A binder at this site had to cover exposed hydrophobic side chains while satisfying the polar backbone of the strands that carried them. The target was an archaeal DUF424 domain-containing protein, and the binder was a nanobody of 118 residues.

Target sequence: MYLKIHKTGPQEVVALCDEELIGKTLEENKFQLKISERFYKGEELSEDKIINILKSMGNLNIVGDKSVELALKIGIISEEDIIKIKGVPHVQVISF

Starting nanobody: QVQLVETGGGLVQAGGSLRLSCATSGFSFRYYILGWYRQAPGKERELVASITPDGSTNYADSVKGRFTISRDNAKNTISLEMNSLKPDDTAVYYCNIRGVFGSGFQNWGQGTQVTVSS

The two are predicted to dock like this:
Amino acid sequence: MYLKIHKTGPQEVVALCDEELIGKTLEENKFQLKISERFYKGEELSEDKIINILKSMGNLNIVGDKSVELALKIGIISEEDIIKIKGVPHVQVISF
Amino acid sequence: QVQLVETGGGLVQAGGSLRLSCATSGFSFRYYILGWYRQAPGKERELVASITPDGSTNYADSVKGRFTISRDNAKNTISLEMNSLKPDDTAVYYCNIRGVFGSGFQNWGQGTQVTVSS
């Protein structure tokens, strides 16, 4: 799994992505998800470090079976927030 | 899968009003940028109105003061209230959902026709 932290002004977002998905564009019906290296290709970190970062961040963007399963397991996302595109799960969560 | 479905289009006389609605099932859109776009024949699709997850709105100058975008996260719906309609508002109107922070997610509705007669 790759983890990347983006800063936009005072806000931060964590991008977490399964490694094999980098560079793909998923399209199904009228959905599109571009899994760009710029947004998703971060560092490989230990699972424990990934968990600690995910729990400390309010804004999350998560793509892939392994990444979404981890986020579900630790209770930071809800199943109702998951979108599947060509069988690949994607979640975006933001804190107001 | 998730589909965006627009309703509320039709034929109306100039000065009239319409309310467009767009709904989805299958996921919550509360964390997404929601928008209405329109495309007249022979023209490019243009932004009409958008609303962020925190409720901030943006309008095209041509519709400001006449159109109101709103969202209902509990019903997974977005609406566009259109007042004081003009013939120049004639177009196909599309709803749109996009990811925040410049992520690569987007989803489009099928479109609904709005025709304003003089």
């Amino acid at each position: 799994m790759y983890l990347k932290i983006h800063k936009t002004g005072p806000q931060e977002v964590v991008a977490l992505c399964d490694e094999e998905l980098i560079g793909k564009t998923l399209e199904e019906n009228k959905f599109q998800l571009k899994i760009s290296e710029r947004f998703y290709k971060g560092e490989e970190l230990s699972e424990d470090k990934i968990i600690n970062i995910l729990k400390s961040m309010g804004n999350l963007n998560i793509v892939g079976d392994k990444s979404v399963e981890l986020a579900l397991k630790i209770g930071i996302i809800s199943e109702e927030d998951i979108i599947k595109i060509k069988g690949v799960p994607h979640v975006q969560v933001i804190s107001f | 899968q998730v589909q965006l479905v627009e309703t509320g289009g039709g034929l109306v006389q100039a000065g009239g009003s319409l309310r467009l609605s767009c709904a989805t099932s299958g996921f919550s859109f509360r964390y997404y940028i929601l928008g209405w776009y329109r495309q007249a024949p022979g023209k490019e699709r243009e932004l009409v109105a958008s609303i962020t997850p925190d409720g901030s709105t943006n309008y095209a100058d041509s519709v400001k003061g006449r159109f109101t975008i709103s969202r209902d996260n509990a019903k997974n719906t977005i609406s566009l209230e259109m007042n004081s309609l003009k013939p120049d508002d004639t177009a196909v109107y599309y709803c749109n959902i996009r990811g925040v922070f410049g992520s690569g997610f987007q989803n489009w509705g099928q479109g609904t026709q709005v025709t304003v007669s003089s």

Numbering ran sequentially along each chain, without an antibody scheme. All structures were predicted by computer, and all outcomes were calculated from their interfaces rather than measured. Each variant was built on, and compared with, the best design so far, called the reference, which changed only where stated.

## Y31H

In CDR1, Y31H replaced a tyrosine that lay against the target's Asp81, Gln92, Val93 and Ile94 and hydrogen-bonded through its backbone to Gln92. The variant showed better predicted binding and became the reference. Histidine gave up Asp81, kept the other contacts and added a hydrogen bond to the Ile94 backbone. Its compact, polar ring probably suited this strand better.

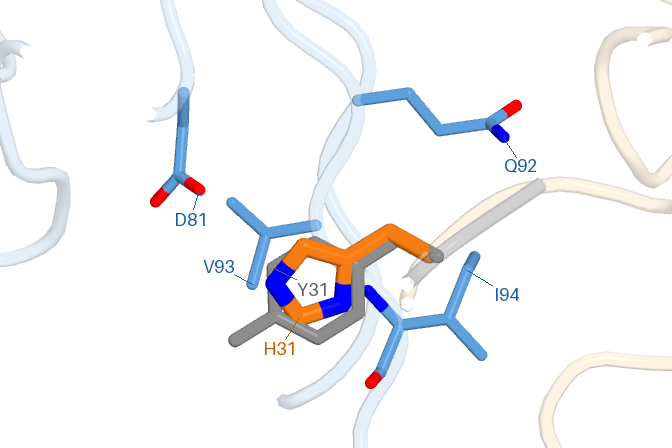
Y31H beside the target's Asp81, Gln92, Val93 and Ile94, with the old side chain gray, the new one orange and target residues blue. Here and below, any dashes link polar atoms that lie close in one sampled model; a bond that most other predictions lack is treated as absent in the text.

## G104S

G104S altered a CDR3 glycine that formed a backbone-to-backbone hydrogen bond with the target's Lys34. The modelled grip was essentially no tighter or looser than before, and the change was not kept. Serine touched Lys34 and still bonded to its backbone, suggesting room for a side chain but little reward for this one.

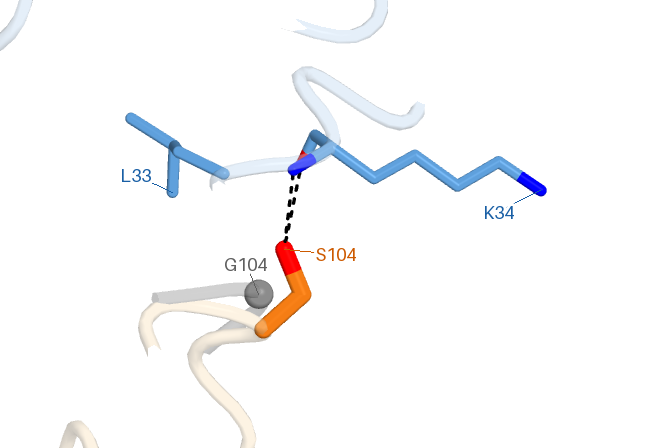
G104S with the target's Leu33 and Lys34.

## G26Y

G26Y put a large side chain on a CDR1 glycine that had no persistent target contact. The change improved predicted binding and entered the reference. Tyrosine rested on the target's Phe31 and hydrogen-bonded to the backbone of Lys84, plausibly profiting from both its aromatic surface and its polar tip.

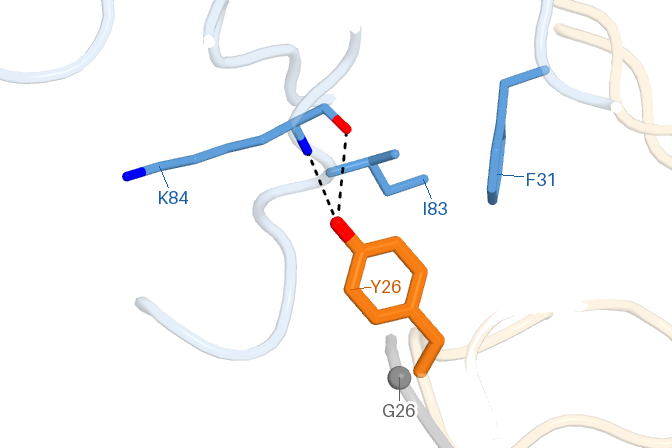
G26Y with the target's Phe31, Ile83 and Lys84.

## D54S, S103G and F105L

D54S changed a CDR2 aspartate touching the target's Phe96. In CDR3, S103G removed a serine that met the target's Phe39 and hydrogen-bonded to Asn61, while F105L replaced a ring set among the target's Phe31, Ile83, Ile85 and His90. The variant showed far poorer computed binding. The binder's Ser54 still reached Phe96, but Gly103 only grazed the target and Leu105 lost Ile83. The smaller CDR3 residues may have underfilled the site, although no change could be blamed individually.

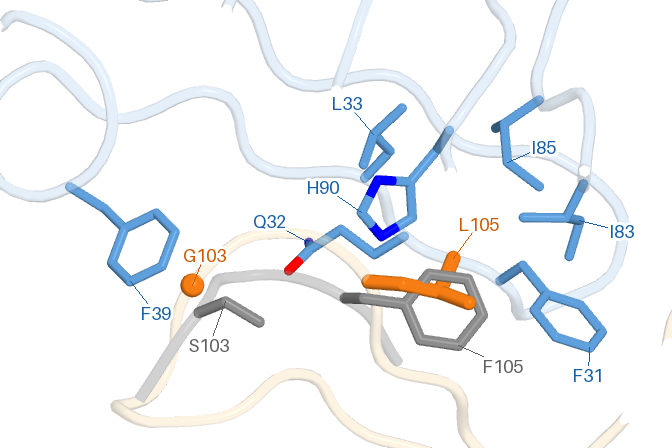
F105L and S103G with the target's Phe31, Leu33, Phe39, Ile83, Ile85 and His90.

## H31Y, S103G and F105Y

H31Y reversed the histidine on the target's Gln92–Ile94 strand, S103G removed the serine beside the target's Phe39 and Asn61, and F105Y added a hydroxyl to the ring near the target's Ile85. The predicted grip was looser than before. The bonds to Asn61 and the Ile94 backbone disappeared, although the binder's Gly103 found one to the target's Tyr40, and Tyr105 exchanged Ile85 for Leu33. The missing bonds offered a likely explanation, leaving the effect of F105Y unresolved.

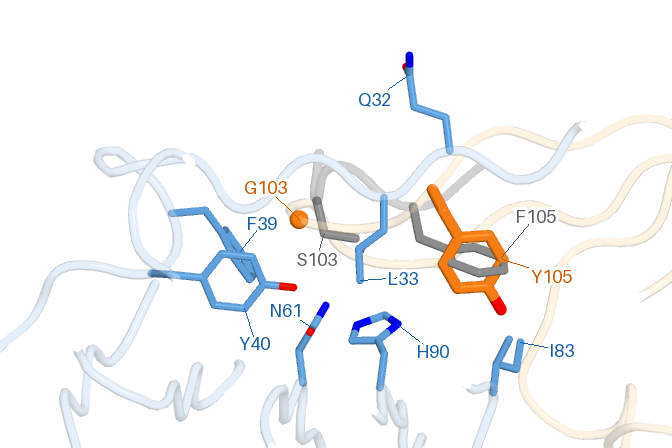
F105Y and S103G with the target's Leu33, Phe39, Tyr40, Asn61, Ile83 and His90.

## H31K, Y32Q and P53I

H31K and Y32Q replaced two CDR1 rings touching the target's Gln92, and P53I replaced a CDR2 proline against the target's Phe96. Together they greatly weakened predicted binding. The nanobody could not be placed reliably on the target, so contacts gave no explanation.

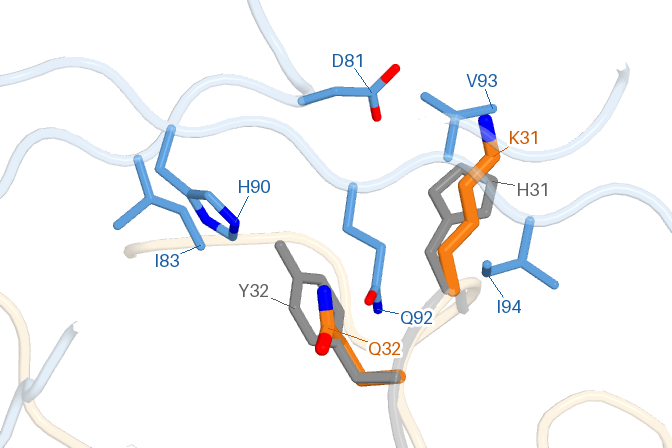
H31K and Y32Q laid onto the earlier design's pose, with the target's Asp81, Ile83, His90, Gln92, Val93 and Ile94.

## V100A

V100A shortened a CDR3 valine that touched the target's Gln92 and Ile94 and bonded to Gln92 through its backbone. The variant showed about the same modelled binding, and valine stayed. Alanine lost the packing on Gln92 but kept the hydrogen bond and Ile94 contact, so the branched side chain appeared to contribute little.

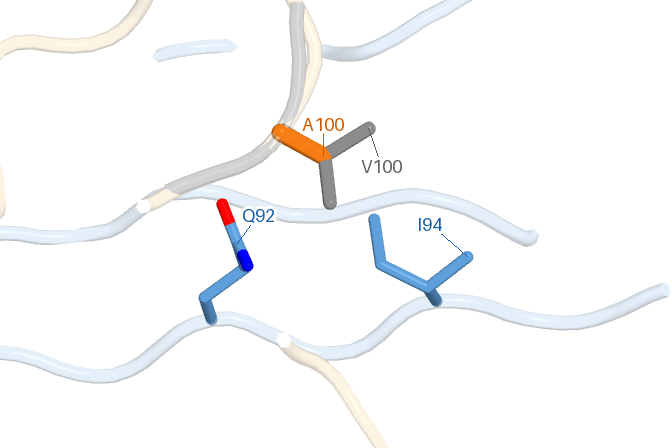
V100A with the target's Gln92 and Ile94.

## Y26V

Y26V replaced the tyrosine spanning the target's Phe31 and Lys84 backbone. The variant's computed grip was looser than before. Valine made no lasting contact, presumably being too short to reach either partner.

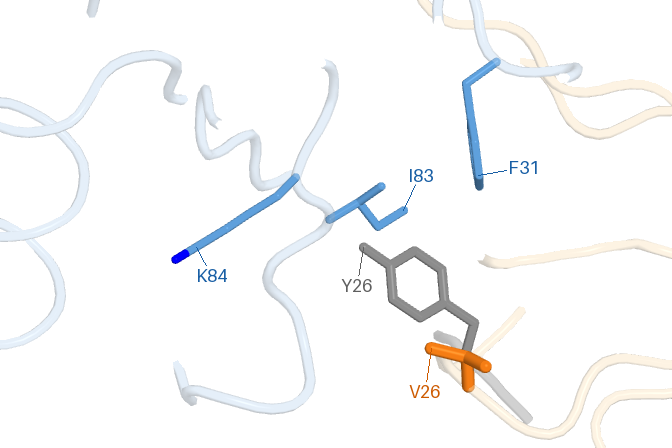
Y26V with the target's Phe31, Ile83 and Lys84.

## F27Y

F27Y added a hydroxyl to the CDR1 ring lying on the target's Phe31 and Ile83. This improved predicted binding, and the variant became the reference. Tyrosine touched the same residues and formed no new hydrogen bond with the target, so the contacts left the gain unexplained.

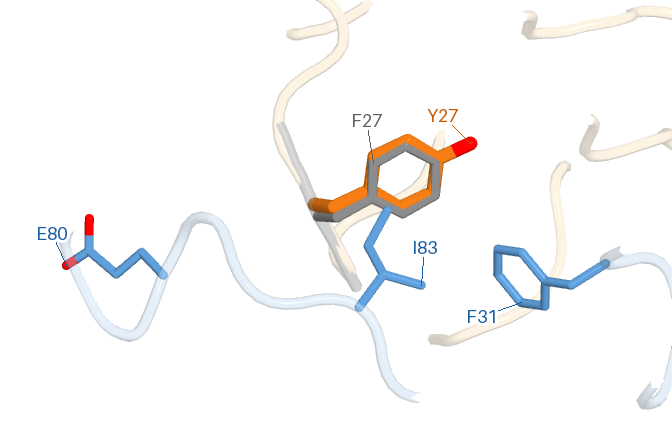
F27Y with the target's Phe31, Glu80 and Ile83.

## L34N, F101Y and G104Q

L34N changed a CDR1 leucine with no regular target contact. F101Y modified a CDR3 ring against the target's Thr8, Gln11, Val13, Asn59 and Ile94, and G104Q replaced the glycine bonded to the target's Lys34. The variant showed better predicted binding, and all three changes were carried forward. The binder's Asn34 stayed clear of the target, Tyr101 kept every partner except Asn59, and Gln104 packed against Lys34 while preserving the backbone bond. The binder's Tyr26 also reached the target's Ile83. Extra packing may have helped, but the contributions could not be separated.

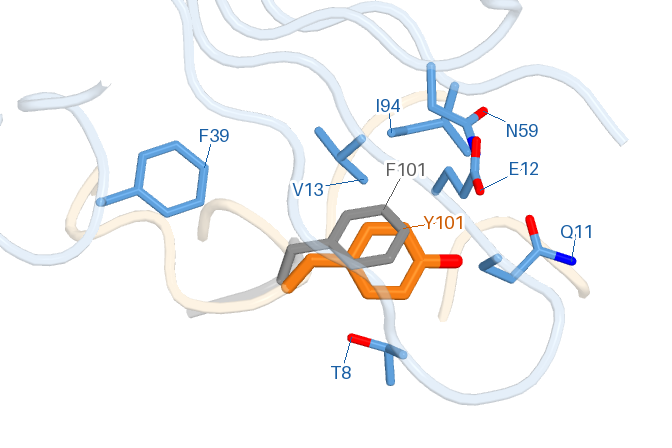
F101Y with the target's Thr8, Gln11, Val13, Asn59 and Ile94.

## Y26L

Y26L replaced the tyrosine that now touched the target's Phe31 and Ile83 and bonded to the Lys84 backbone. The modelled grip was much looser than before. Leucine retained only Ile83, and the binder's neighbouring Tyr27 lost both its contacts. As with valine, an aliphatic group seemed unable to stand in for the ring and hydroxyl.

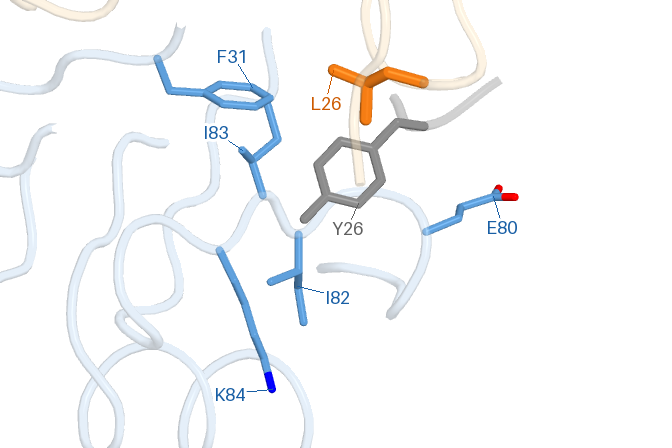
Y26L with the target's Phe31, Ile83 and Lys84.

## P53S

P53S replaced the CDR2 proline, by now resting on the target's Ile94 and Phe96. The change sharply weakened predicted binding, and no dependable binding pose emerged. Serine may have sacrificed both nonpolar contact and loop rigidity, although no contacts were available to support this.

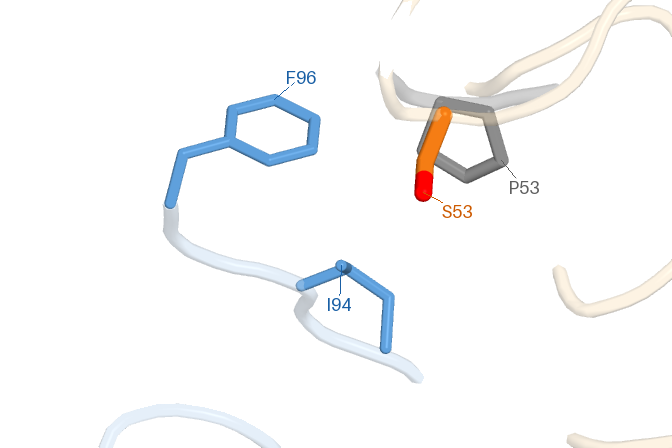
P53S laid onto the earlier design's pose, with the target's Ile94 and Phe96.

## S103G

S103G, this time alone, removed the serine that touched the target's Phe39 and hydrogen-bonded to Asn61. The variant showed far poorer computed binding. Glycine held no stable contact, and the binder's Tyr101 traded the target's Gln11 for Phe39. The serine probably anchored this part of CDR3, consistent with both earlier variants that lacked it.

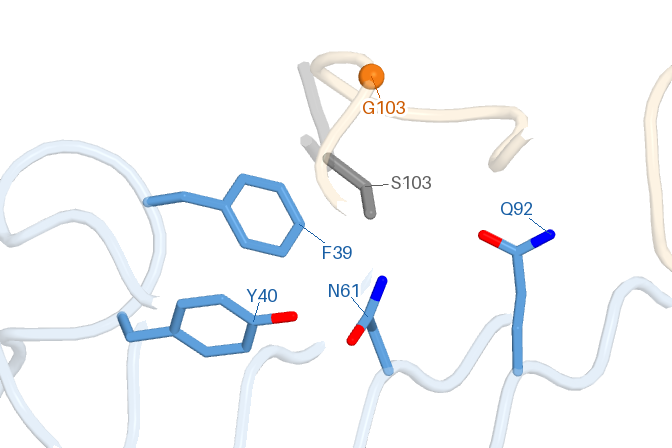
S103G with the target's Phe39, Tyr40, Asn61 and Gln92.

## S103Y

S103Y enlarged the same serine beside the target's Phe39 and Asn61. The predicted grip was much looser than before. Tyrosine touched the target's Leu33, Phe39, Asn61 and Gln92 and hydrogen-bonded to His90, but the bond to Asn61 was gone. Taken with glycine, this suggested that a small, well-placed hydroxyl mattered more than broad contact.

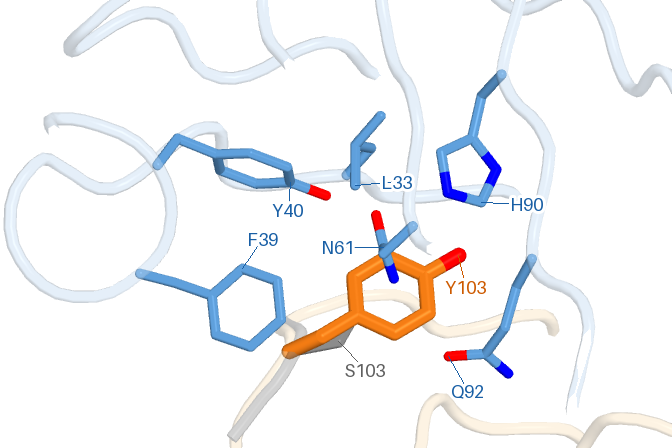
S103Y with the target's Leu33, Phe39, Asn61, His90 and Gln92.

## Y27I, Y32S and D54W

Y27I removed the ring on the target's Phe31 and Ile83, Y32S removed the ring on its Gln92, and D54W enlarged the aspartate beside its Phe96. The combination severely weakened predicted binding. The model settled on no trustworthy arrangement, leaving the cause undetermined.

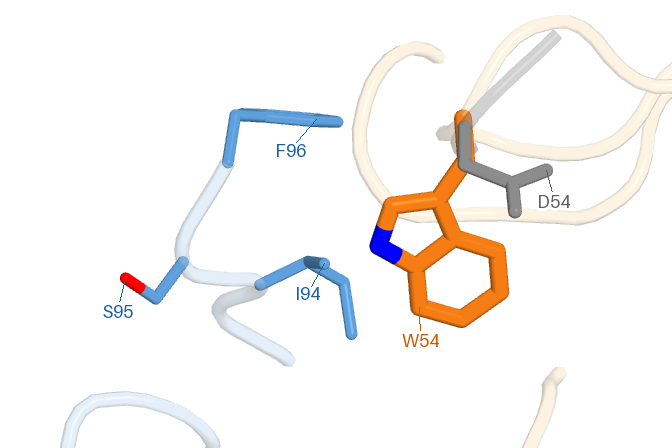
D54W with the target's Ile94, Ser95 and Phe96.

## Y101R

Y101R put a flexible, charged side chain in place of the ring against the target's Thr8, Gln11, Val13 and Ile94. The variant showed much poorer modelled binding. Arginine hydrogen-bonded to Thr8 and the Gln11 backbone and kept Val13, but lost Ile94. The binder's Tyr26 also released the target's Phe31 and Lys84. New polar bonds apparently could not replace aromatic cover of this partly hydrophobic patch.

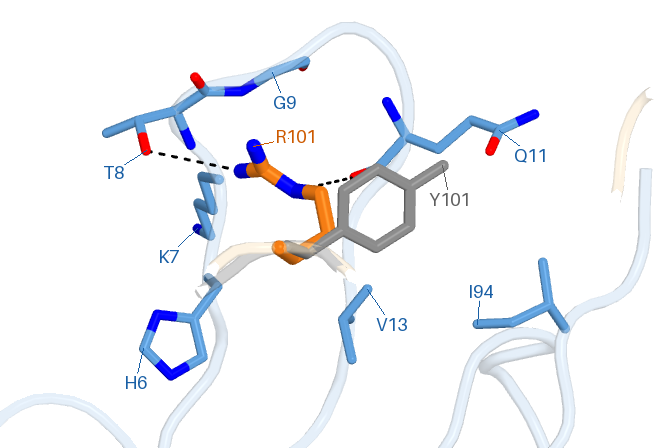
Y101R with the target's Thr8, Gln11, Val13 and Ile94.

## Y27H, Y32W and Q106L

Y27H and Y32W exchanged the rings on the target's Phe31 and Ile83 and on its Gln92, respectively. Q106L replaced a CDR3 glutamine paired backbone to backbone with the target's Gln32. The computed grip was far looser than before. The binder's His27 moved to the target's Glu80, Trp32 added Ile83 and His90, and Leu106 lost the backbone bond and scarcely met the target. The binder's Tyr26 also lost Phe31 and Lys84. Disruption of both loops was a plausible cause, with no single change isolated.

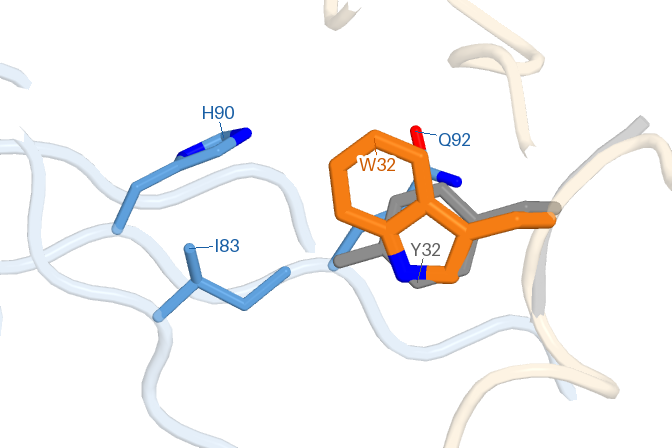
Y32W with the target's Ile83, His90 and Gln92.

## Y32W

Y32W alone enlarged the tyrosine touching the target's Gln92. It greatly weakened predicted binding. Tryptophan kept Gln92 and reached the target's Ile83, but the binder's Val2 lost the target's Phe31, and Tyr26 lost both Phe31 and Ile83. The larger ring may have disturbed the seating of CDR1, which could also have contributed to the preceding result.

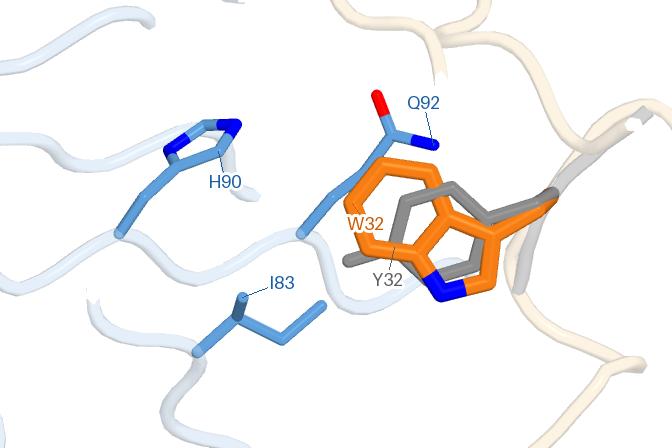
Y32W with the target's Ile83, His90 and Gln92.

## P53Y

P53Y placed an aromatic ring where proline met the target's Ile94 and Phe96. The variant showed far poorer predicted binding. Tyrosine kept both partners, yet the binder's Tyr26 lost the target's Phe31 and Lys84, and His31 lost its packing on the target's Gln92. As with serine, the loss of proline's compact, rigid shape may have unsettled the fit.

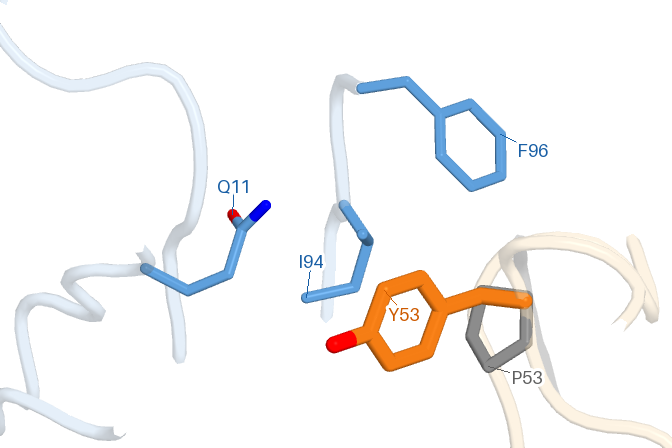
P53Y with the target's Gln11, Ile94 and Phe96.

## What the predictions favored

The best design carried G26Y, F27Y, Y31H, L34N, F101Y and G104Q. Its interface was modelled with confidence, and its predicted binding was far better than that of the start.

Final nanobody: QVQLVETGGGLVQAGGSLRLSCATSYYSFRHYINGWYRQAPGKERELVASITPDGSTNYADSVKGRFTISRDNAKNTISLEMNSLKPDDTAVYYCNIRGVYGSQFQNWGQGTQVTVSS

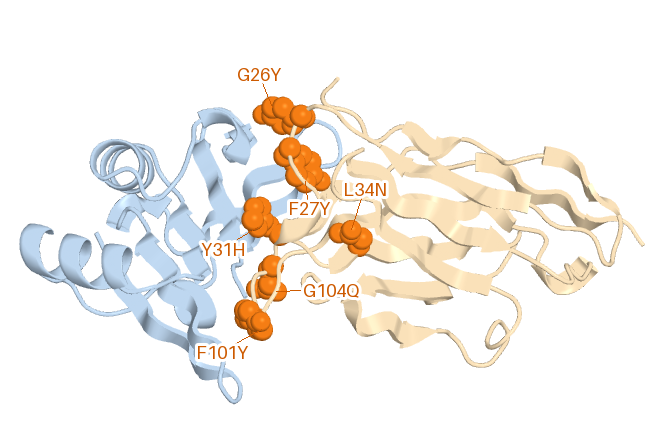
The whole final complex, with the target pale blue, the binder pale orange and side chains that differ from the start as orange spheres.

The predictions favored aromatic cover of the target's Phe31 and Ile83, supplied by the binder's Tyr26, Tyr27 and Phe105, although Phe105 was never changed alone. Tyr26 also offered a hydrogen bond to the target's Lys84 backbone. Along the target's Gln92–Phe96 stretch, they favored histidine at binder position 31, tyrosine at 32 and proline at 53. In CDR3, they favored a ring at 101 over the target's Val13 and Ile94, and a small hydrogen-bonding serine at 103 beside its Asn61. The binder's Gln104, Gln106 and Trp108 paired with the backbone of the target's Lys34, Gln32 and Lys30, and positions 100 and 104 tolerated some variation in side chain.

The models argued against aliphatic residues at binder position 26, tryptophan at 32, serine or tyrosine at 53, arginine at 101, and either removing or greatly enlarging the side chain at 103. Added contacts did not rescue variants that gave up these anchors.